# Mutating a nanobody against a Bacillota head-tail adaptor protein

Target, head-tail adaptor protein: MAKKIYDKPIIVQKIDEDTEKWKSIYTLHANVNKTRQGEEYLSAGAIQSKNKLTFEVRYFKKIEDIELNTQLYRILFNGNIYDIHDYDDYRYEHKNVRLLGVSQ

Starting nanobody (VHH): QVQLQESGGGLVQAGGSLRLSCAASGTSPDGTYDGWYRQAPGKQREWVAGITNEGIPVYADFVKGRFTISRDNAKNTVFLQMNSLKPEDTAVYYCNRRDLDGPSRNDPWGKGTQVTVSS

Predicted complex (target, then binder):
């Protein structure tokens, strides 16, 4: 059984460029994973592994704005702030979107 | 000087309730993301709940439904109402404030308040 579980709550924020204040715009449930994690990386760079996560969420039309505007968005998860460094809608099938978050 | 002071901890029987408070001074509540964390002996500190400056709460899976985070910006105070407490909730609870709108800076932590849940 290879089902993904989208059970981790995240908040997506967008900056209002006129006021320079961040606004919470989406509350989503994500499948969250570490990127490129292995035993060698964990033993040597555990602090670095806390810096990069992938957040996979269900697609919805408005999420597409993130793809060309990643600098205007960020993710709050587990008490940390993640800048979005990548947006991936696999083959543009509009099923799930994977966001690469790098902690501040 | 920036300070966070937790209070409201104590000893409670399983199934009981506690209300934690985090009073902040020397720092503005505007543009902050406030959170509660806990640390049990021999374990790493773990996130429990967070609340945005707009008042949007978020919870870790293990506490969802039992705890409620809230904030009173006029009093510069953040709360954690803890219901249906279990022995595994025993830990020192800390609050932390993150400034979402400012430049990178040291985010203050409180000194912690002990919560002990007996069976």

The site lay mainly on the target's strands, spanning P9, I11, K21 to S24 and R74 to I81, including loop residues N78 and G79. The binder met it with all three CDRs and framework residues Y37, W47 and D61. Numbering is sequential along each chain. All structures and outcomes here were computed, and none was measured by experiment.

## Step 1: R98→M

In the binder's CDR3, R98 hydrogen-bonded to the backbone of target G79. The methionine variant was inferior by the score and was dropped. It had no reliable pose, perhaps because methionine keeps much of arginine's length but cannot donate a side-chain hydrogen bond.

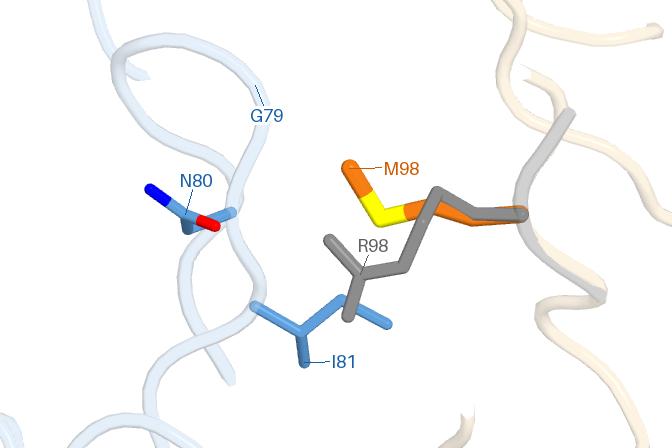
R98→M near target G79, N80 and I81, with the old side chain gray, the new one orange and target residues blue. In every panel, a dashed line is a polar contact in that particular model; the text follows the consensus of the predictions, so the two can differ.

## Step 2: D30→S, Y59→G

CDR1 residue D30 formed a salt bridge with target K21, while Y59 in CDR2 grazed target P9. The pair scored about level with the start and was not kept. S30 had no steady contact, G59 still grazed P9, and binder L100 stopped packing on target R74. The salt bridge thus seemed dispensable.

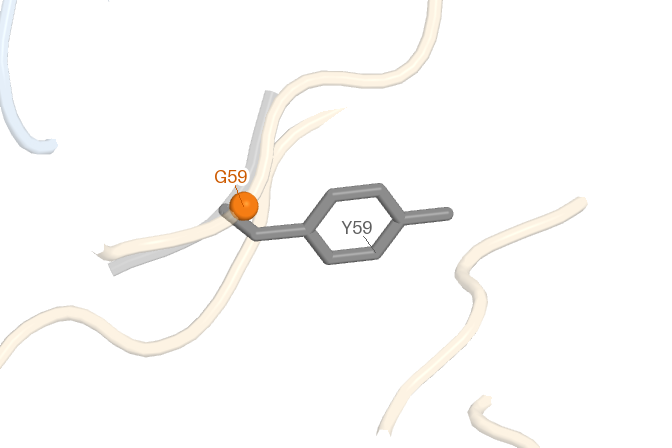
Y59→G, with no target residue close enough to draw.

## Step 3: I56→H

I56 in CDR2 lightly touched target I11, S24 and T27. Histidine proved inferior by the score, so isoleucine stayed. The variant could not be placed with confidence, and such faint original contacts do not explain why.

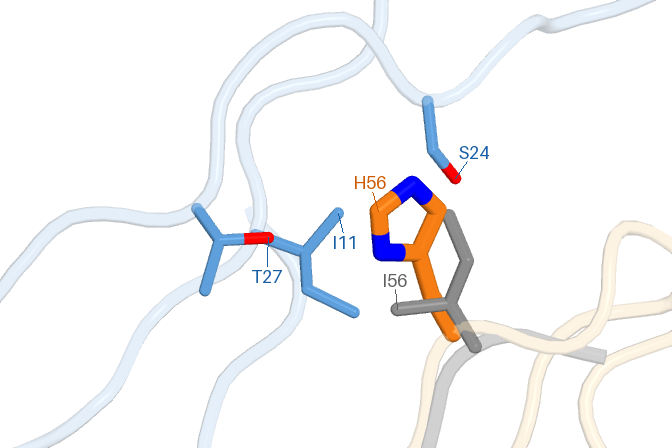
I56→H beside target I11, S24 and T27.

## Step 4: Y33→D, E54→P, Y59→S

Y33 in CDR1 packed against target L76 and G79, E54 in CDR2 hydrogen-bonded to target S24 and its backbone, and Y59 brushed P9. By the score, the combination was far inferior and was discarded. No dependable pose emerged. A charge facing L76 or the loss of E54's bonds could be responsible, but neither was tested alone.

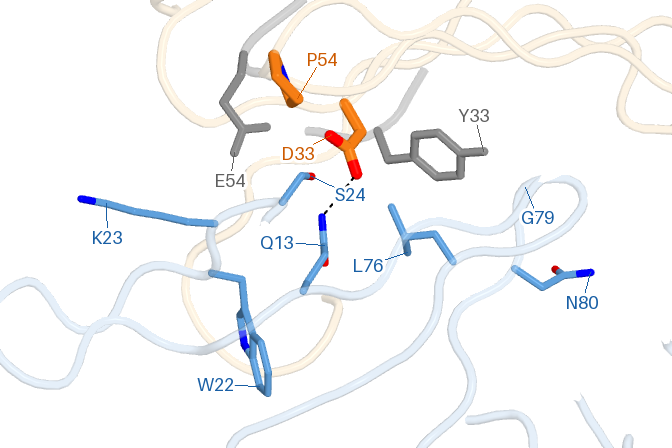
Y33→D and E54→P, with target residues including S24, L76 and G79.

## Step 5: V58→I

V58 in CDR2 rested on target P9 and I11. Isoleucine left the score essentially unchanged, and valine was retained. I58 also reached target I10, suggesting room for a larger side chain but little to gain from it.

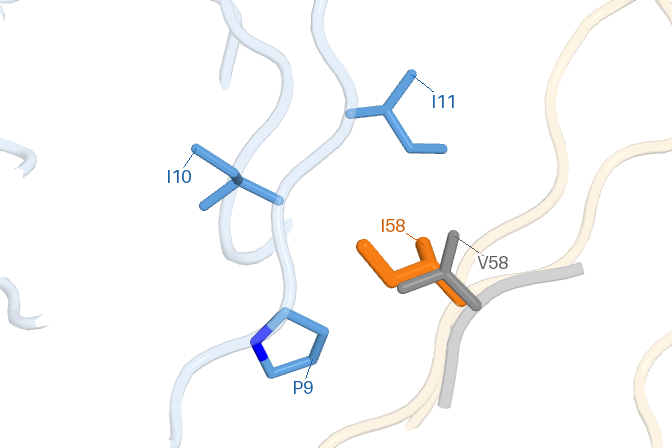
V58→I against target P9, I10 and I11.

## Step 6: G31→Q

G31 in CDR1 had no steady target contact. With glutamine, the design was superior by the score and became the best design so far. Q31 packed on target K21, although binder L100 lost its packing on R74. The gain probably came from placing a long, neutral side chain against the lysine where glycine offered none.

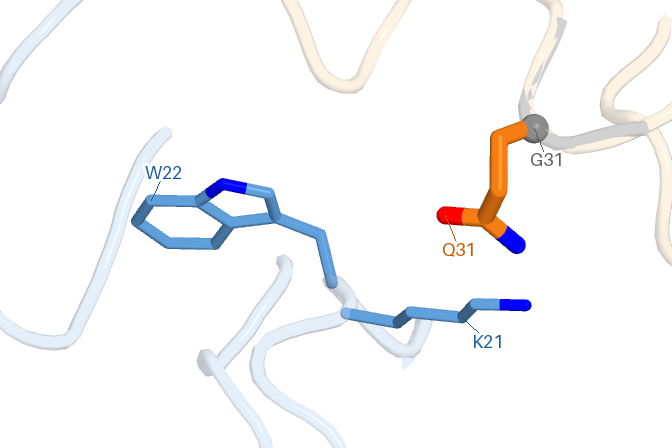
G31→Q near target K21 and W22.

## Step 7: Y33→L, D101→L

Y33 packed on target L76 and G79, and D101 in CDR3 by now only skimmed target K21. The score rated the double mutant superior, and both leucines were carried forward. L33 preserved the tyrosine's packing, so an aromatic ring appeared unnecessary. L101 packed on K21, plausibly using the lysine's hydrocarbon stem, but the two effects were not separated.

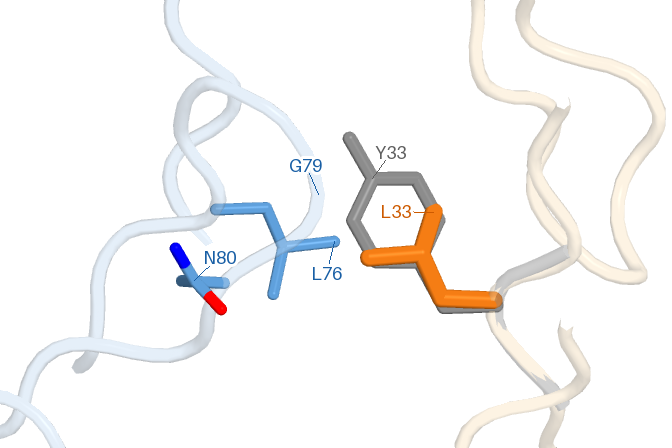
Y33→L beside target L76, G79 and N80.

## Step 8: D30→E, T52→V, G102→N

D30 was salt-bridged to target K21, T52 in CDR2 lightly touched target I11, S24 and L76, and G102 in CDR3 had no steady contact. Superior by the score, this variant became the best design so far. V52 packed on I11 and binder P103 gained packing on target I81, while neither E30 nor N102 held a contact. Exchanging threonine's hydroxyl for a methyl may suit the nonpolar I11, though the credit belongs to the set.

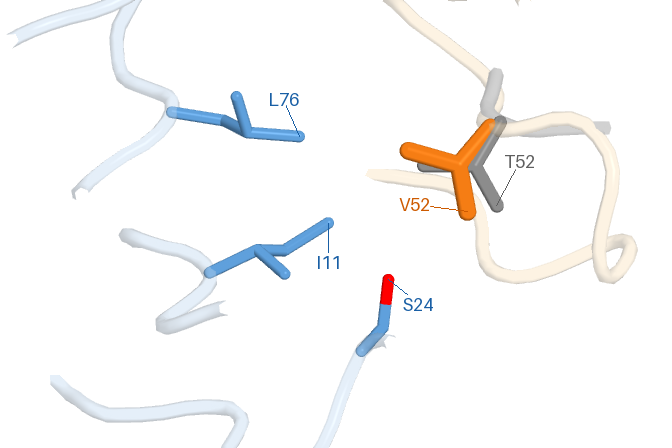
T52→V with target I11, S24 and L76.

## Step 9: P57→A, S104→G, R105→A

Neither P57 in CDR2 nor S104 and R105 in CDR3 touched the target steadily. The variant was comparable by the score and was not adopted. Binder R98 added packing on target G79, but the replacements themselves stayed out of contact, which likely explains the tolerance.

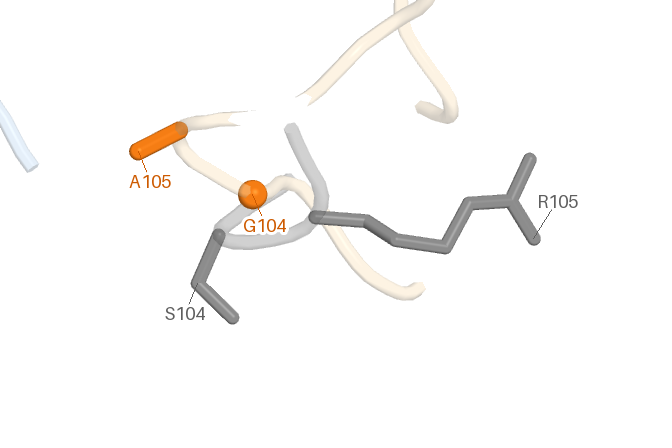
R105→A and S104→G, with the old binder overlaid on the new pose and no target residue near enough to draw.

## Step 10: Y59→F, R98→N, L101→H

Y59 grazed target P9, R98 now hydrogen-bonded to N80 as well as the G79 backbone, and L101 only brushed target E20, K21 and W22. The result was far inferior by the score and was set aside.

F59 still grazed P9, and N98 merely skimmed G79, I81 and Q104. H101 bonded to the E20 backbone. Elsewhere, binder V52 and L100 gained packing on L76 and R74, respectively, while V58 lost it on P9. Asparagine was probably too short to replace arginine's bonds, an inference consistent with step 1.

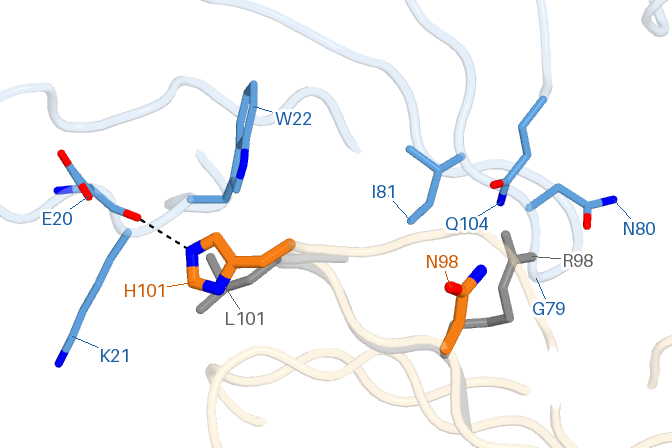
R98→N and L101→H, with target residues including E20, G79 and N80.

## Step 11: Y59→L

Y59 had only its marginal contact with target P9. Leucine made no real difference to the score, so tyrosine remained. L59 grazed P9 in the same way, as expected of a peripheral position.

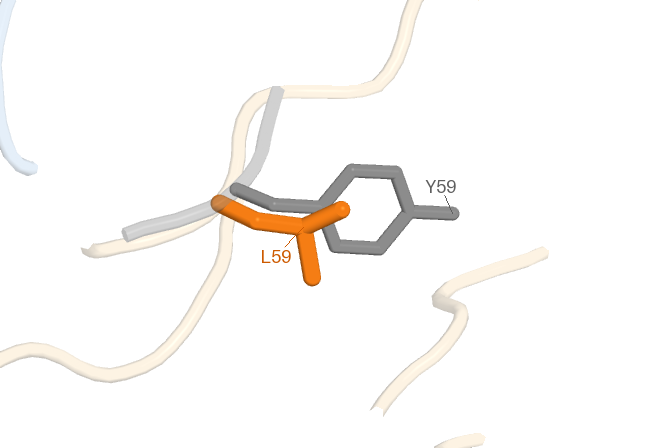
Y59→L, with no target residue within drawing range.

## Step 12: R98→P, S104→N

R98 bonded to target G79 and N80, whereas binder S104 had no steady partner. The score placed this pair far inferior to the best design so far, and it was dropped. Its pose was uncertain. Proline is the likelier cause, since it removes those bonds and constrains the backbone, and position 104 had tolerated change in step 9.

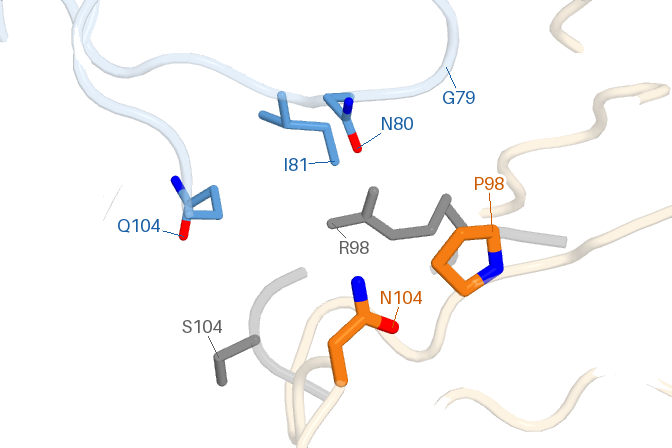
R98→P and S104→N, overlaid on the earlier design's pose, with target G79, N80, I81 and Q104.

## Step 13: L33→D, R98→K, L100→V

L33 packed on target L76 and G79, and R98 bonded to G79 and N80. L100 in CDR3 packed on target L76 and I81, with its backbone hydrogen-bonded to R74. This variant was far inferior by the score and was not kept. It lacked a trustworthy pose. Lysine preserved the charge, but with a nonpolar patch disturbed at the same time, its adequacy remained unknown.

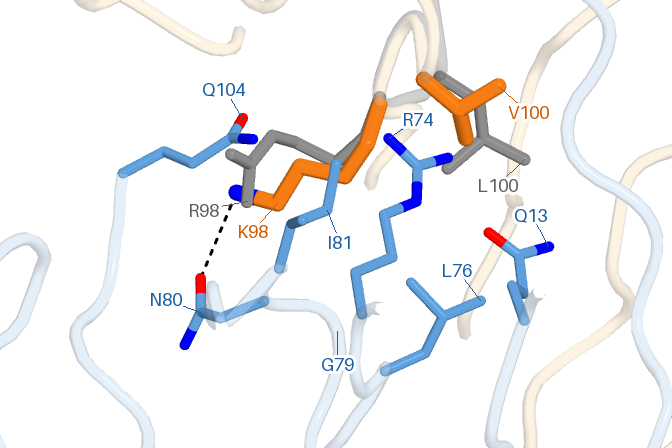
L100→V and R98→K, with target residues including R74, L76, G79 and I81.

## Step 14: S28→I

S28 in CDR1 made no steady contact. Isoleucine scored about the same and was not carried forward. I28 also stayed off the target. Binder E30 gained a salt bridge with target K21, which again seemed to matter little.

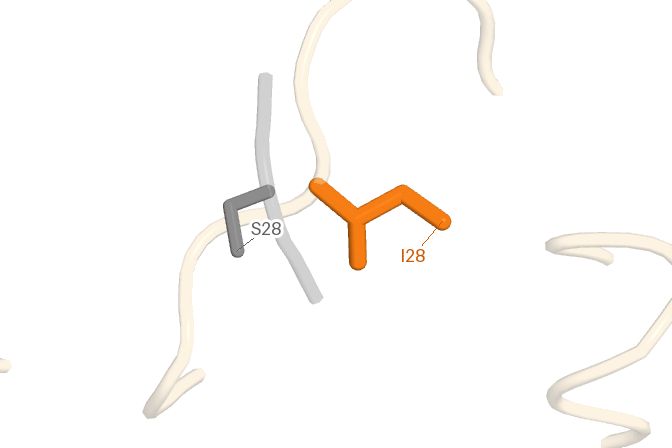
S28→I, with no target residue near enough to show.

## Step 15: L100→Q, L101→V, S104→P

L100 packed on target L76 and I81 and bonded to R74, L101 brushed E20 to W22, and S104 had no steady contact. By the score, the trio was far inferior, and it was discarded. Q100 kept the backbone bond but lost the packing, V101 only grazed E20, and P104 made no steady contact. The lost nonpolar packing is a plausible cause, although proline might also have reshaped CDR3.

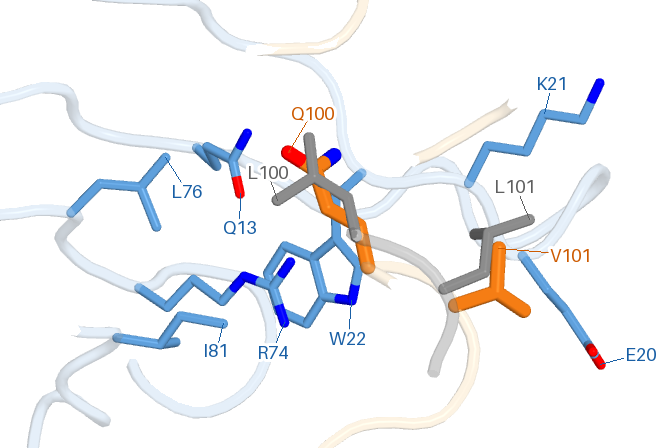
L100→Q and L101→V, with target residues including E20, R74, L76 and I81.

## Step 16: L33→S, L100→F, S104→G

L33 and L100 both packed on target L76, also reaching G79 and I81, respectively, while S104 lay out of steady contact. The variant came out far inferior by the score and was not adopted. No convincing pose was found. Since glycine at 104 was tolerated earlier, suspicion falls on the small polar serine, the bulky phenylalanine, or both.

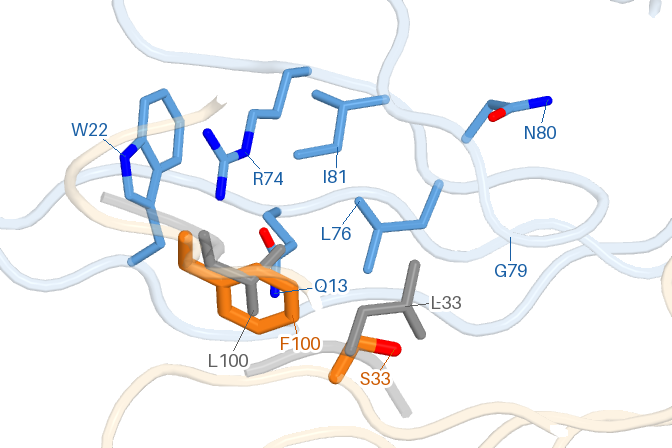
L100→F and L33→S, with target residues including L76, G79 and I81.

## The final design

The best design overall came from step 8 and carried D30→E, G31→Q, Y33→L, T52→V, D101→L and G102→N. It was far superior to the start by the score, with a confidently predicted interface.

Final sequence: QVQLQESGGGLVQAGGSLRLSCAASGTSPEQTLDGWYRQAPGKQREWVAGIVNEGIPVYADFVKGRFTISRDNAKNTVFLQMNSLKPEDTAVYYCNRRDLLNPSRNDPWGKGTQVTVSS

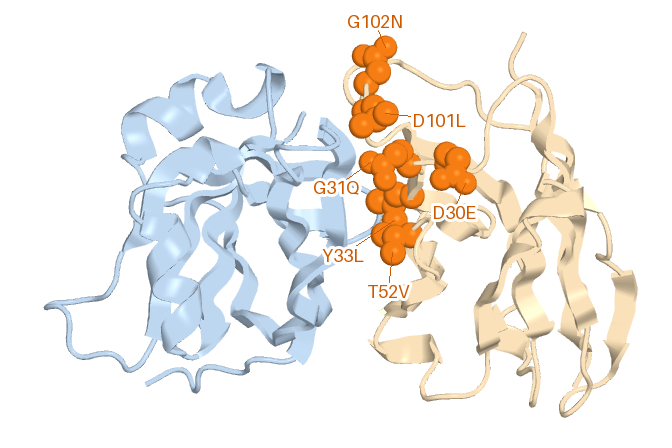
The final complex, with the target pale blue, the binder pale orange and side chains differing from the start as orange spheres.

## What this target wants from a binder

The predictions favor arginine at binder position 98, bonding to target G79 and N80, beside nonpolar packing from L33 and L100 on target L76, G79 and I81. They also favor glutamine at 31, which packed on target K21 and, in the final model, bonded to the W22 backbone. Small aliphatic residues suited positions 52 and 58, facing target I11 and P9. Binder E54 hydrogen-bonded to S24, W47 packed on N78, P103 packed on I81 and Q104, and D61 paired with K8 despite the nearby like charge of D7, though none was tested alone.

The predictions argue against replacing R98 or putting histidine at 56. Polar residues at 33 or 100, and a smaller or bulkier residue at 100, also appear best avoided, although that evidence came only from combined mutations. Little was gained by varying positions 28, 57, 59 and 105, or by a salt bridge from position 30 to target K21.